# Fitting a nanobody to the sheet of an acylphosphatase

The site on this *Clostridium* acylphosphatase is a stretch of β-sheet and adjoining loops where aromatic and aliphatic side chains lie among charged ones. A binder has to cover the hydrophobic surface while leaving each charge a partner or access to water.

Target sequence: MVRYYIIVDGRVQGVGFRFFCTMTARKYDLTGWVRNMENGMVEMEVQGDDSSITKYIKDIKKGNRFIRVDELYQKKIEILPNERTFTEKY

Starting nanobody (VHH): EVQVVESGGGLVQPGGSLRLSCAASGFTSSFSNYVLGWYRQAPGNQHERVAIIALDISIIYPDSVKGRFTISRDNAKNTGYLQMNSLKSEDTAVYYCAAREYPLSPRYYWGQGTQVTVSS

Here is the predicted structure of the unmutated complex.
């Protein structure tokens, strides 16, 4: 069980990226949150099994026709006990 | 209320250095929980993002300033810094500091700006 703070830059706002992150996190049974930043980037925290977070990061980096991830930054942070959901924040 | 105040701007020759400071006060939680950013605006242009520090992640945005600018902070002094080296005339702008409480608050607190002028 690990937790990461992640910042993503690229074409990631207004293109369905937060929804994409939410669905991908649920696919891998991850908990946390995702939010747009005012500077055009997206920030998130993700928590779960280490191998599942690795797969999550690989999938979101891939993006899609509308989503382009140019840079991804991550830092391991303290686990938040009893977190059960992955939500979009505003 | 959270406030941020920039200082350290001025007139400098090309190739020179400046260190901008962003002094912050009025927190409801620890300063280390704040995302700090530096932005700049030259006359006739929109704001350009320069750097952000969030937790201990530092990001420098324009390729033209990578290797020349460094963002940092001193949490004991409630102060963020932008070290600007090898300054060029294209760096002339008003520089603004902005702070936001990570992760919960959507509100940014902006300073009034400090002028940086790079001229012979």
């Amino acid at each position: 069980m690990v937790r990461y703070y992640i910042i993503v830059d690229g074409r990631v706002q207004g293109v369905g990226f937060r929804f994409f992150c939410t669905m991908t996190a649920r696919k891998y049974d991850l908990t946390g949150w995702v939010r747009n930043m005012e500077n055009g980037m997206v920030e998130m925290e993700v928590q779960g099994d280490d191998s599942s977070i690795t797969k999550y990061i690989k999938d979101i980096k891939k993006g899609n026709r509308f989503i382009r991830v140019d840079e991804l930054y991550q830092k391991k942070i303290e686990i938040l006990p009893n977190e059960r959901t992955f939500t979009e924040k505003y | 209320e959270v406030q941020v105040v920039e200082s350290g701007g001025g007139l400098v020759q090309p190739g020179g250095s400046l260190r901008l400071s962003c002094a912050a006060s009025g927190f409801t939680s620890s300063f280390s929980n704040y995302v700090l950013g530096w932005y700049r605006q030259a006359p006739g242009n929109q704001h350009e993002r320069v750097a952000i520090i969030a937790l201990d992640i530092s990001i420098i945005y324009p390729d033209s300033v990578k290797g020349r600018f460094t963002i940092s902070r001193d949490n004991a002094k409630n102060t963020g810094y932008l070290q600007m080296n090898s300054l060029k005339s294209e760096d002339t702008a008003v520089y603004y500091c902005a702070a936001r409480e990570y992760p919960l608050s959507p509100r940014y607190y902006w300073g009034q700006g400090t002028q940086v002028t790079v001229s012979s």

All structures and effects on binding described here are computed predictions, not laboratory measurements. Numbering runs sequentially along each chain and follows no antibody scheme. Each variant is built on the working design, the best so far, and compared with it. Its swaps carry forward only if it does better.

## CDR2 and CDR3 across the sheet

The variant with I59F, L104Q and Y108D is predicted to bind more loosely. In CDR2, binder I59 rests on target I7, M41 and Y73. In CDR3, binder L104 grazes target R35, and binder Y108 lies against target E38. The variant has no reliable pose. An aspartate near that glutamate may be repelled, but no swap is tested alone.

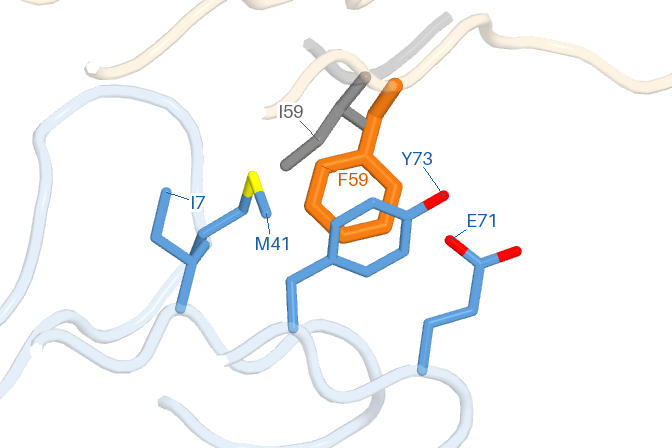
Binder I59F near target I7, M41 and Y73, with the old side chain gray, the new one orange and target residues blue. These views use one predicted model apiece and draw its polar contacts as dashes; the text goes by what most predictions agree on, which may be fewer bonds.

With R100K, predicted binding weakens. Binder R100, in CDR3, forms a salt bridge with target E43 but sits near the like charge of target R35. Lysine keeps the positive charge, yet the complex cannot be placed confidently, and the contacts do not say why.

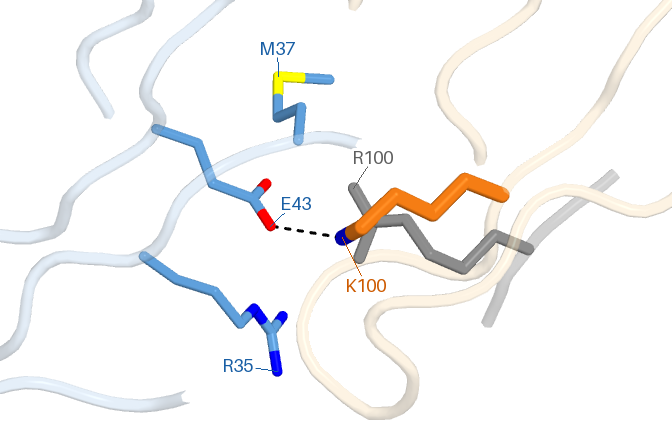
Binder R100K beside target R35, M37 and E43.

In modelled binding, the I57E and S58I variant is improved, and it becomes the working design. Binder I57 covers target Y5, I7 and Y73 through K75, while binder S58 has no steady partner. After the swaps, binder E57 forms a salt bridge with target K75, replacing the one from binder D56. Binder I58 takes over packing on target Y5, Y73 and K75, and binder I60 reaches target I7. The pair seems to divide charge pairing and hydrophobic cover more effectively.

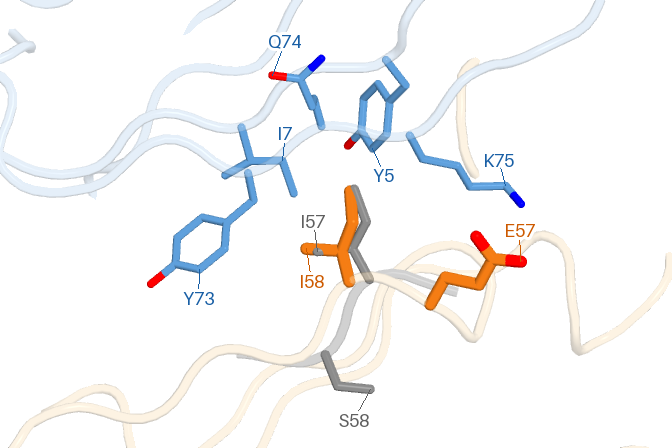
Binder I57E and S58I among target Y5, I7, Y73, Q74 and K75.

By the model's reckoning, the R100V variant binds about as well as the working design, which stays as it is. Valine makes no steady contact, giving up both the attraction to target E43 and the repulsion from target R35. The two may roughly cancel.

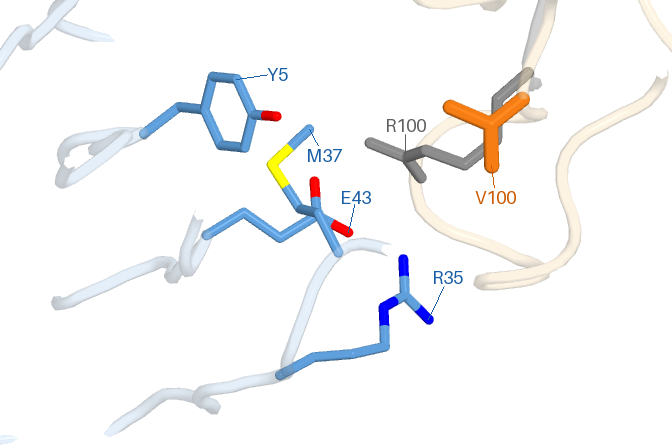
Binder R100V near target Y5, R35, M37 and E43.

As for L55V, this variant is predicted to bind far more loosely. Binder L55, in CDR2, sits against target Y5 and K75, and with valine no dependable pose emerges. Valine is shorter and branches at the β-carbon, so it probably cannot fill the same space.

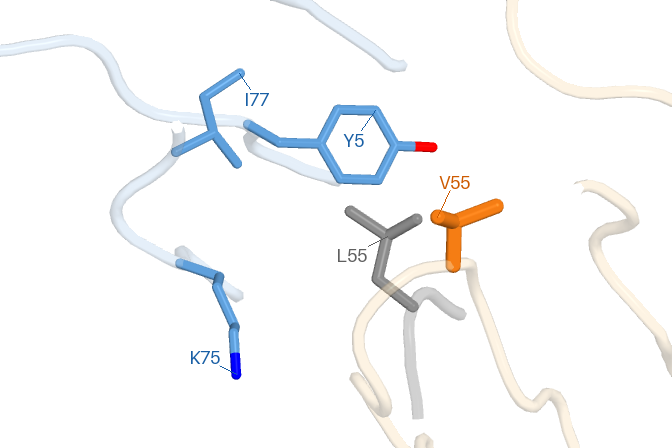
Binder L55V beside target Y5, K75 and I77.

## CDR1 and CDR3

With V35I, computed binding improves, and the swap is kept. Binder V35, in CDR1, just brushes target Y5, and isoleucine also brushes target E43. Meanwhile, binder P106 loses its packing on target R35, and binder Y108 its backbone hydrogen bond to target E38. These changes do not readily explain the gain.

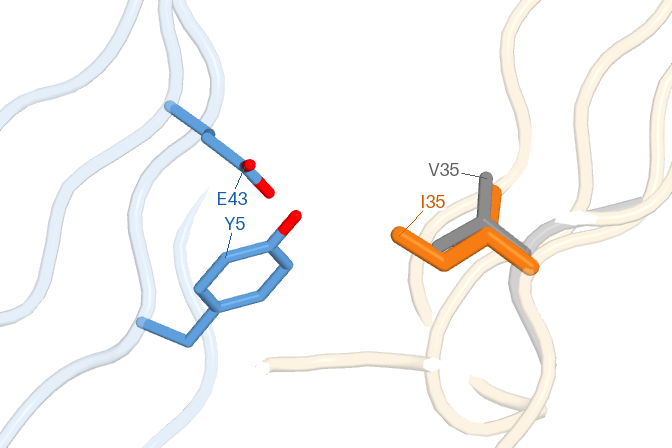
Binder V35I near target Y5 and E43.

In predicted binding, the Y34L, R100V and P106A variant is improved, and all three swaps carry forward. Binder position 34 has no steady contact before or after, and binder V100 again sheds both charge interactions. Binder A106 settles against target R35, which proline only skimmed, while binder Y108 regains its backbone bond to target E38 and packs against target N39. CDR3 may sit better, though no single swap can take the credit.

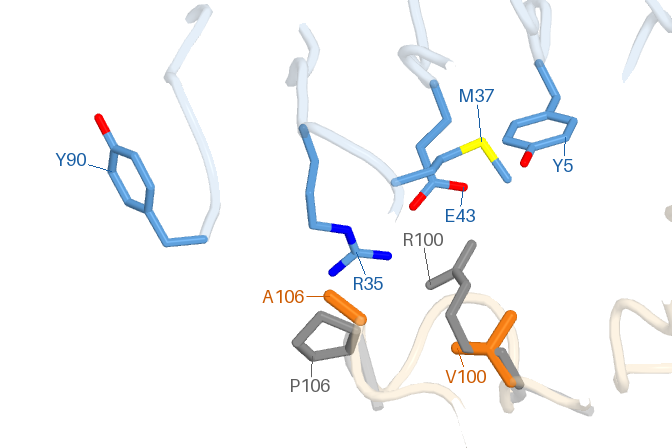
Binder P106A and R100V near target R35, M37, E43 and Y90.

By the model's reckoning, Y102G, A106S and Y108F together make a much weaker binder, with no trustworthy pose. Binder Y102 lies against target Y5, W33 and E45, hydrogen bonding to the glutamate, and binder Y108 hydrogen bonds to target N39. Glycine removes a whole ring and phenylalanine a hydroxyl, so either loss could contribute.

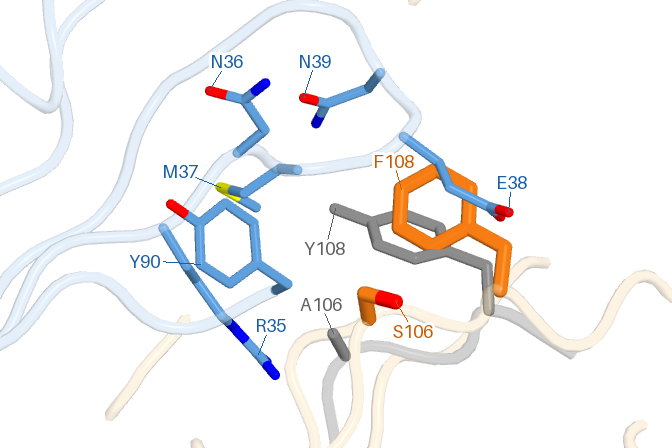
Binder Y108F and A106S near target R35, E38, N39 and Y90.

## Around target Y5, Y73 and K75

Turning to E57A with I58V, the model expects far looser binding. Binder A57 touches target Y73 instead of pairing with target K75, which returns to binder D56. Binder V58 has no steady contact, and binder I60 leaves target I7 and Y73. The smaller side chains appear to let CDR2 shift out of place.

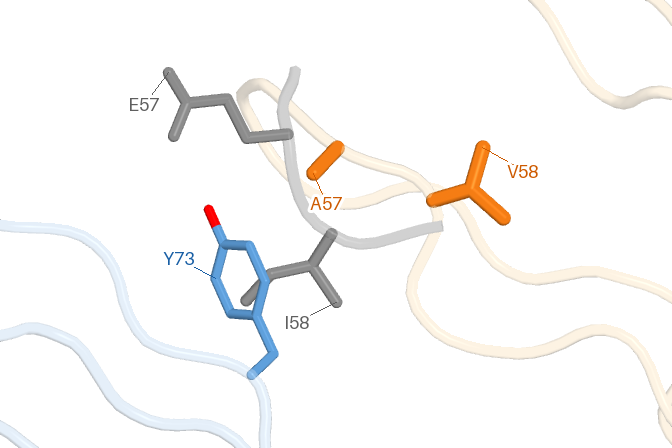
Binder I58V and E57A near target Y73, with the old binder laid onto the new pose.

With L55I, E57Q and A106G, predicted binding weakens sharply and the pose becomes uncertain. Binder L55 and E57 both meet target K75, and the swaps reshape one and neutralize the other. Glycine also removes the methyl group next to target R35. Their separate costs are unknown.

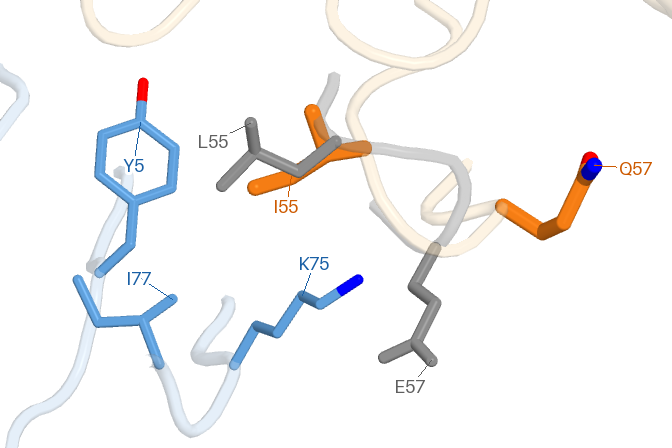
Binder L55I and E57Q beside target Y5, K75 and I77.

In modelled binding, the I58A, I59R and Y102M variant is severely impaired, and it cannot be placed reliably. Binder I59 only grazes target Y73, but binder I58 and Y102 both cover target Y5 and its surroundings. Trimming one and removing the other's ring plausibly strips away much of that cover.

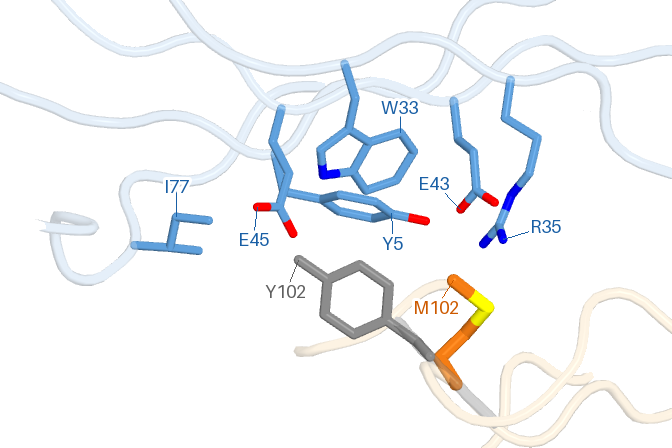
Binder Y102M among target Y5, W33, R35 and E45.

The model rates the I58L variant a weaker binder than the working design. Leucine meets the same target residues as isoleucine: Y5, Y73, Q74 and K75. With partners and size unchanged, the likely difference is how the branching fits the surface.

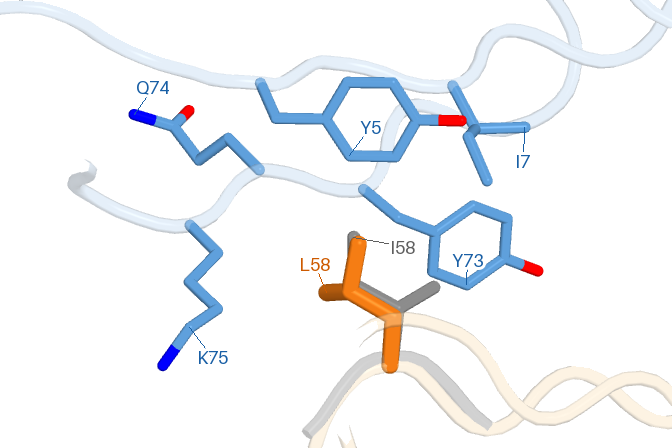
Binder I58L against target Y5, Y73, Q74 and K75.

## CDR3 along target W33 to N39

The variant carrying P103E and S105N is predicted to bind more loosely. The backbone of binder P103 hydrogen bonds to target R35. Glutamate loses that bond and approaches the like charge of target E45, while binder Y102 comes off target W33. Binder position 105 skims target R35 either way, so the new acid is the likelier cause.

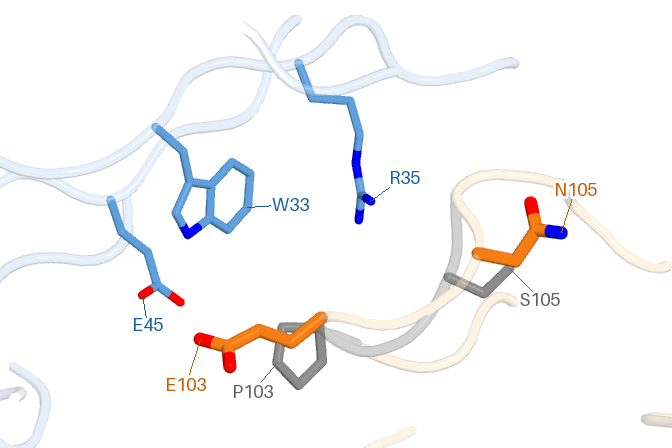
Binder P103E and S105N near target W33, R35 and E45.

With A54V, I59L and Y108N, computed binding holds roughly steady, and the swaps are not kept. Binder N108 retains the packing and backbone bond with target E38 but loses target N39. Binder V54 gains packing on target Y5, as does binder I58 on target I7, while binder L59 stays marginal. Gains in CDR2 may offset the loss in CDR3.

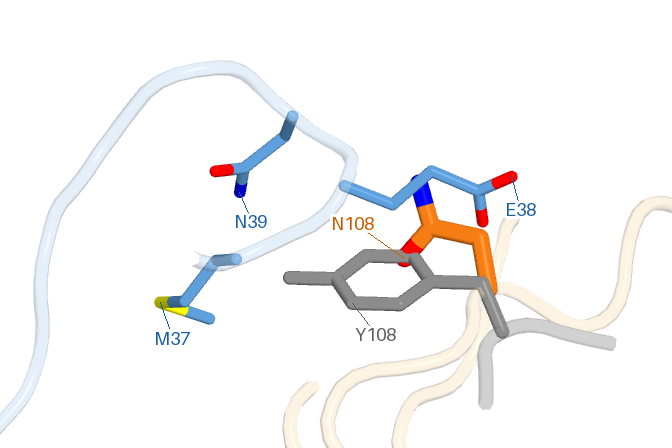
Binder Y108N beside target M37, E38 and N39.

In predicted binding, the A106P variant is essentially unchanged, so alanine stays. Restored proline packs against target R35 as alanine does, which suggests that P106A alone does not account for the earlier gain.

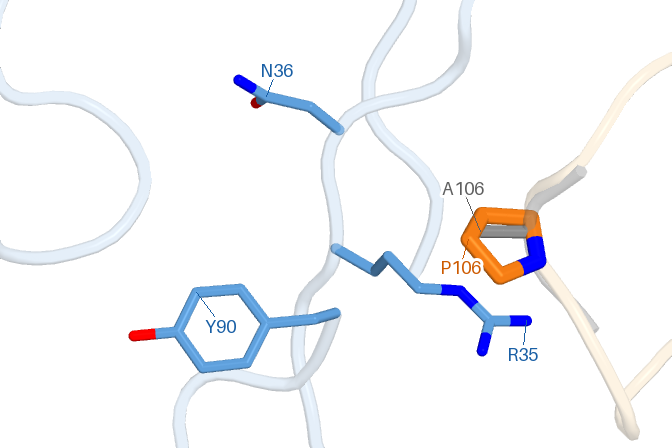
Binder A106P near target R35, N36 and Y90.

## The target's K75 strand and E38 loop

By the model's reckoning, L55I, E57I and A106S give a far weaker binder. Binder I57 still touches target K75 but cannot pair with its charge, and binder I55 and I58 both lose that lysine. Binder R49 and I52 also leave target M41. Since binder S106 still meets target R35, the damage seems to center on CDR2.

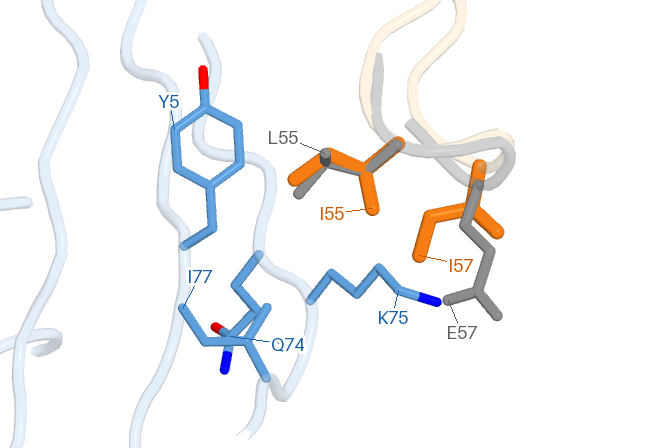
Binder E57I and L55I near target Y5, Q74 and K75.

For E57L with Y108R, the prediction is much looser binding, with no settled pose. Leucine cannot form the salt bridge to target K75, and arginine replaces the ring lying against target E38 and N39. Any attraction to that glutamate appears insufficient to compensate.

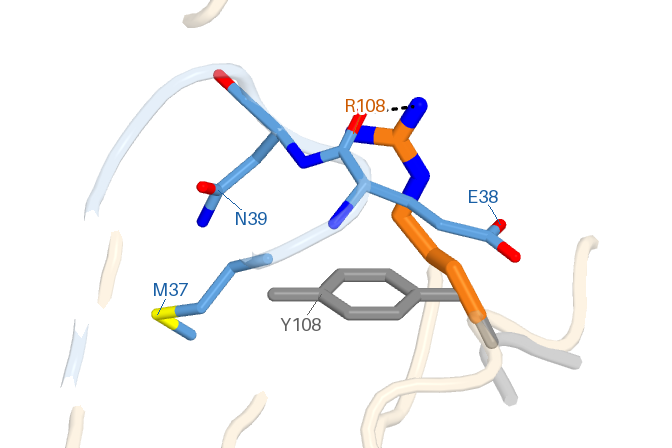
Binder Y108R beside target M37, E38 and N39.

With L55D, I60Y and Y108R, modelled binding weakens greatly, and the placement is unreliable. Aspartate puts a charge where leucine covered target Y5, and tyrosine may crowd the spot where binder I60 meets target I7, M41 and Y73. Neither effect can be separated from that of Y108R.

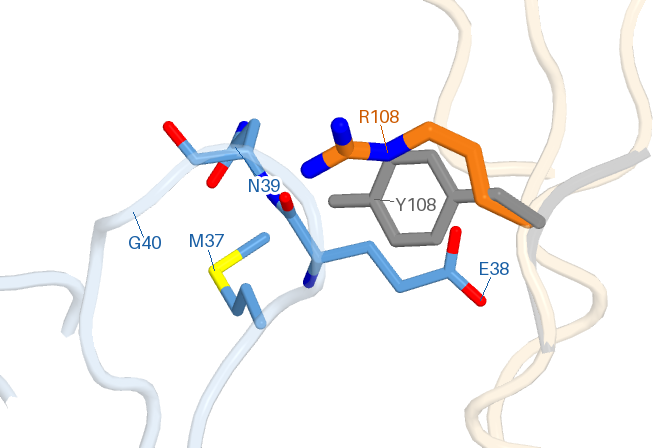
Binder Y108R near target M37, E38, N39 and G40, with the variant laid onto the earlier design's pose.

In computed binding, the I58V variant is badly impaired. Binder I58 spans target Y5, Y73, Q74 and K75, whereas valine holds only target Y73. A single carbon apparently supplies the reach needed to cross this patch.

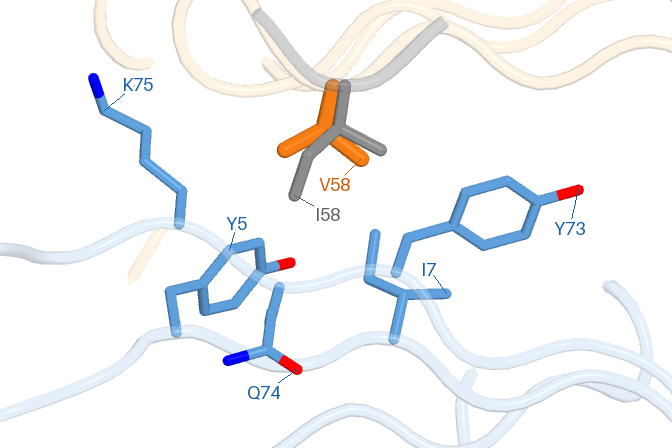
Binder I58V among target Y5, I7, Y73, Q74 and K75.

## The whole interface

The best design carries Y34L, V35I, I57E, S58I, R100V and P106A. It is predicted to bind far better than the start, with a confidently modelled interface.

Its sequence: EVQVVESGGGLVQPGGSLRLSCAASGFTSSFSNLILGWYRQAPGNQHERVAIIALDEIIIYPDSVKGRFTISRDNAKNTGYLQMNSLKSEDTAVYYCAAVEYPLSARYYWGQGTQVTVSS

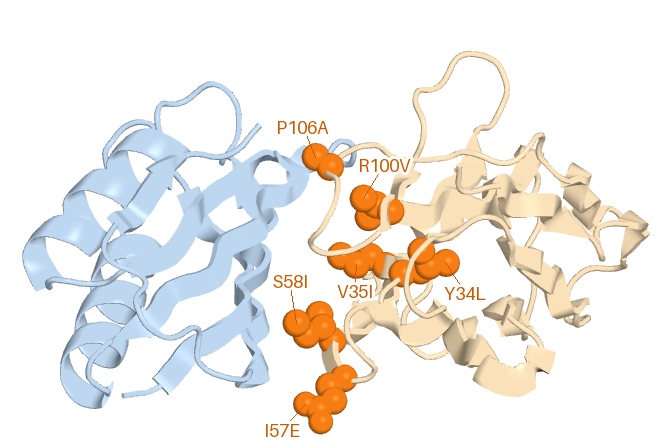
The whole final complex, with the target pale blue, the binder pale orange and side chains that differ from the start as orange spheres.

The predictions favor a closely fitted hydrophobic CDR2 with a well-placed acid. Binder L55, I58 and I60 cover the patch around target Y5, I7 and Y73, while binder E57 pairs with target K75. Single swaps give the clearest support to leucine at 55 and isoleucine at 58.

In CDR3, they favor binder Y102 against target W33 and E45, and the backbone of binder P103 bonded to target R35, though this evidence comes from combined swaps. Binder Y108 engages target E38 and N39, with asparagine tolerated in one combination. Binder position 106 accepts alanine or proline, and position 100 needs no charge. Framework residues Y39 and R49 add untested polar contacts, both to target N39 and the arginine also to target D9.

The predictions argue against shortening binder position 55 or 58, changing the branching at 58, removing the acid at 57 or the ring at 102, and placing new acids beside target E38 or E45.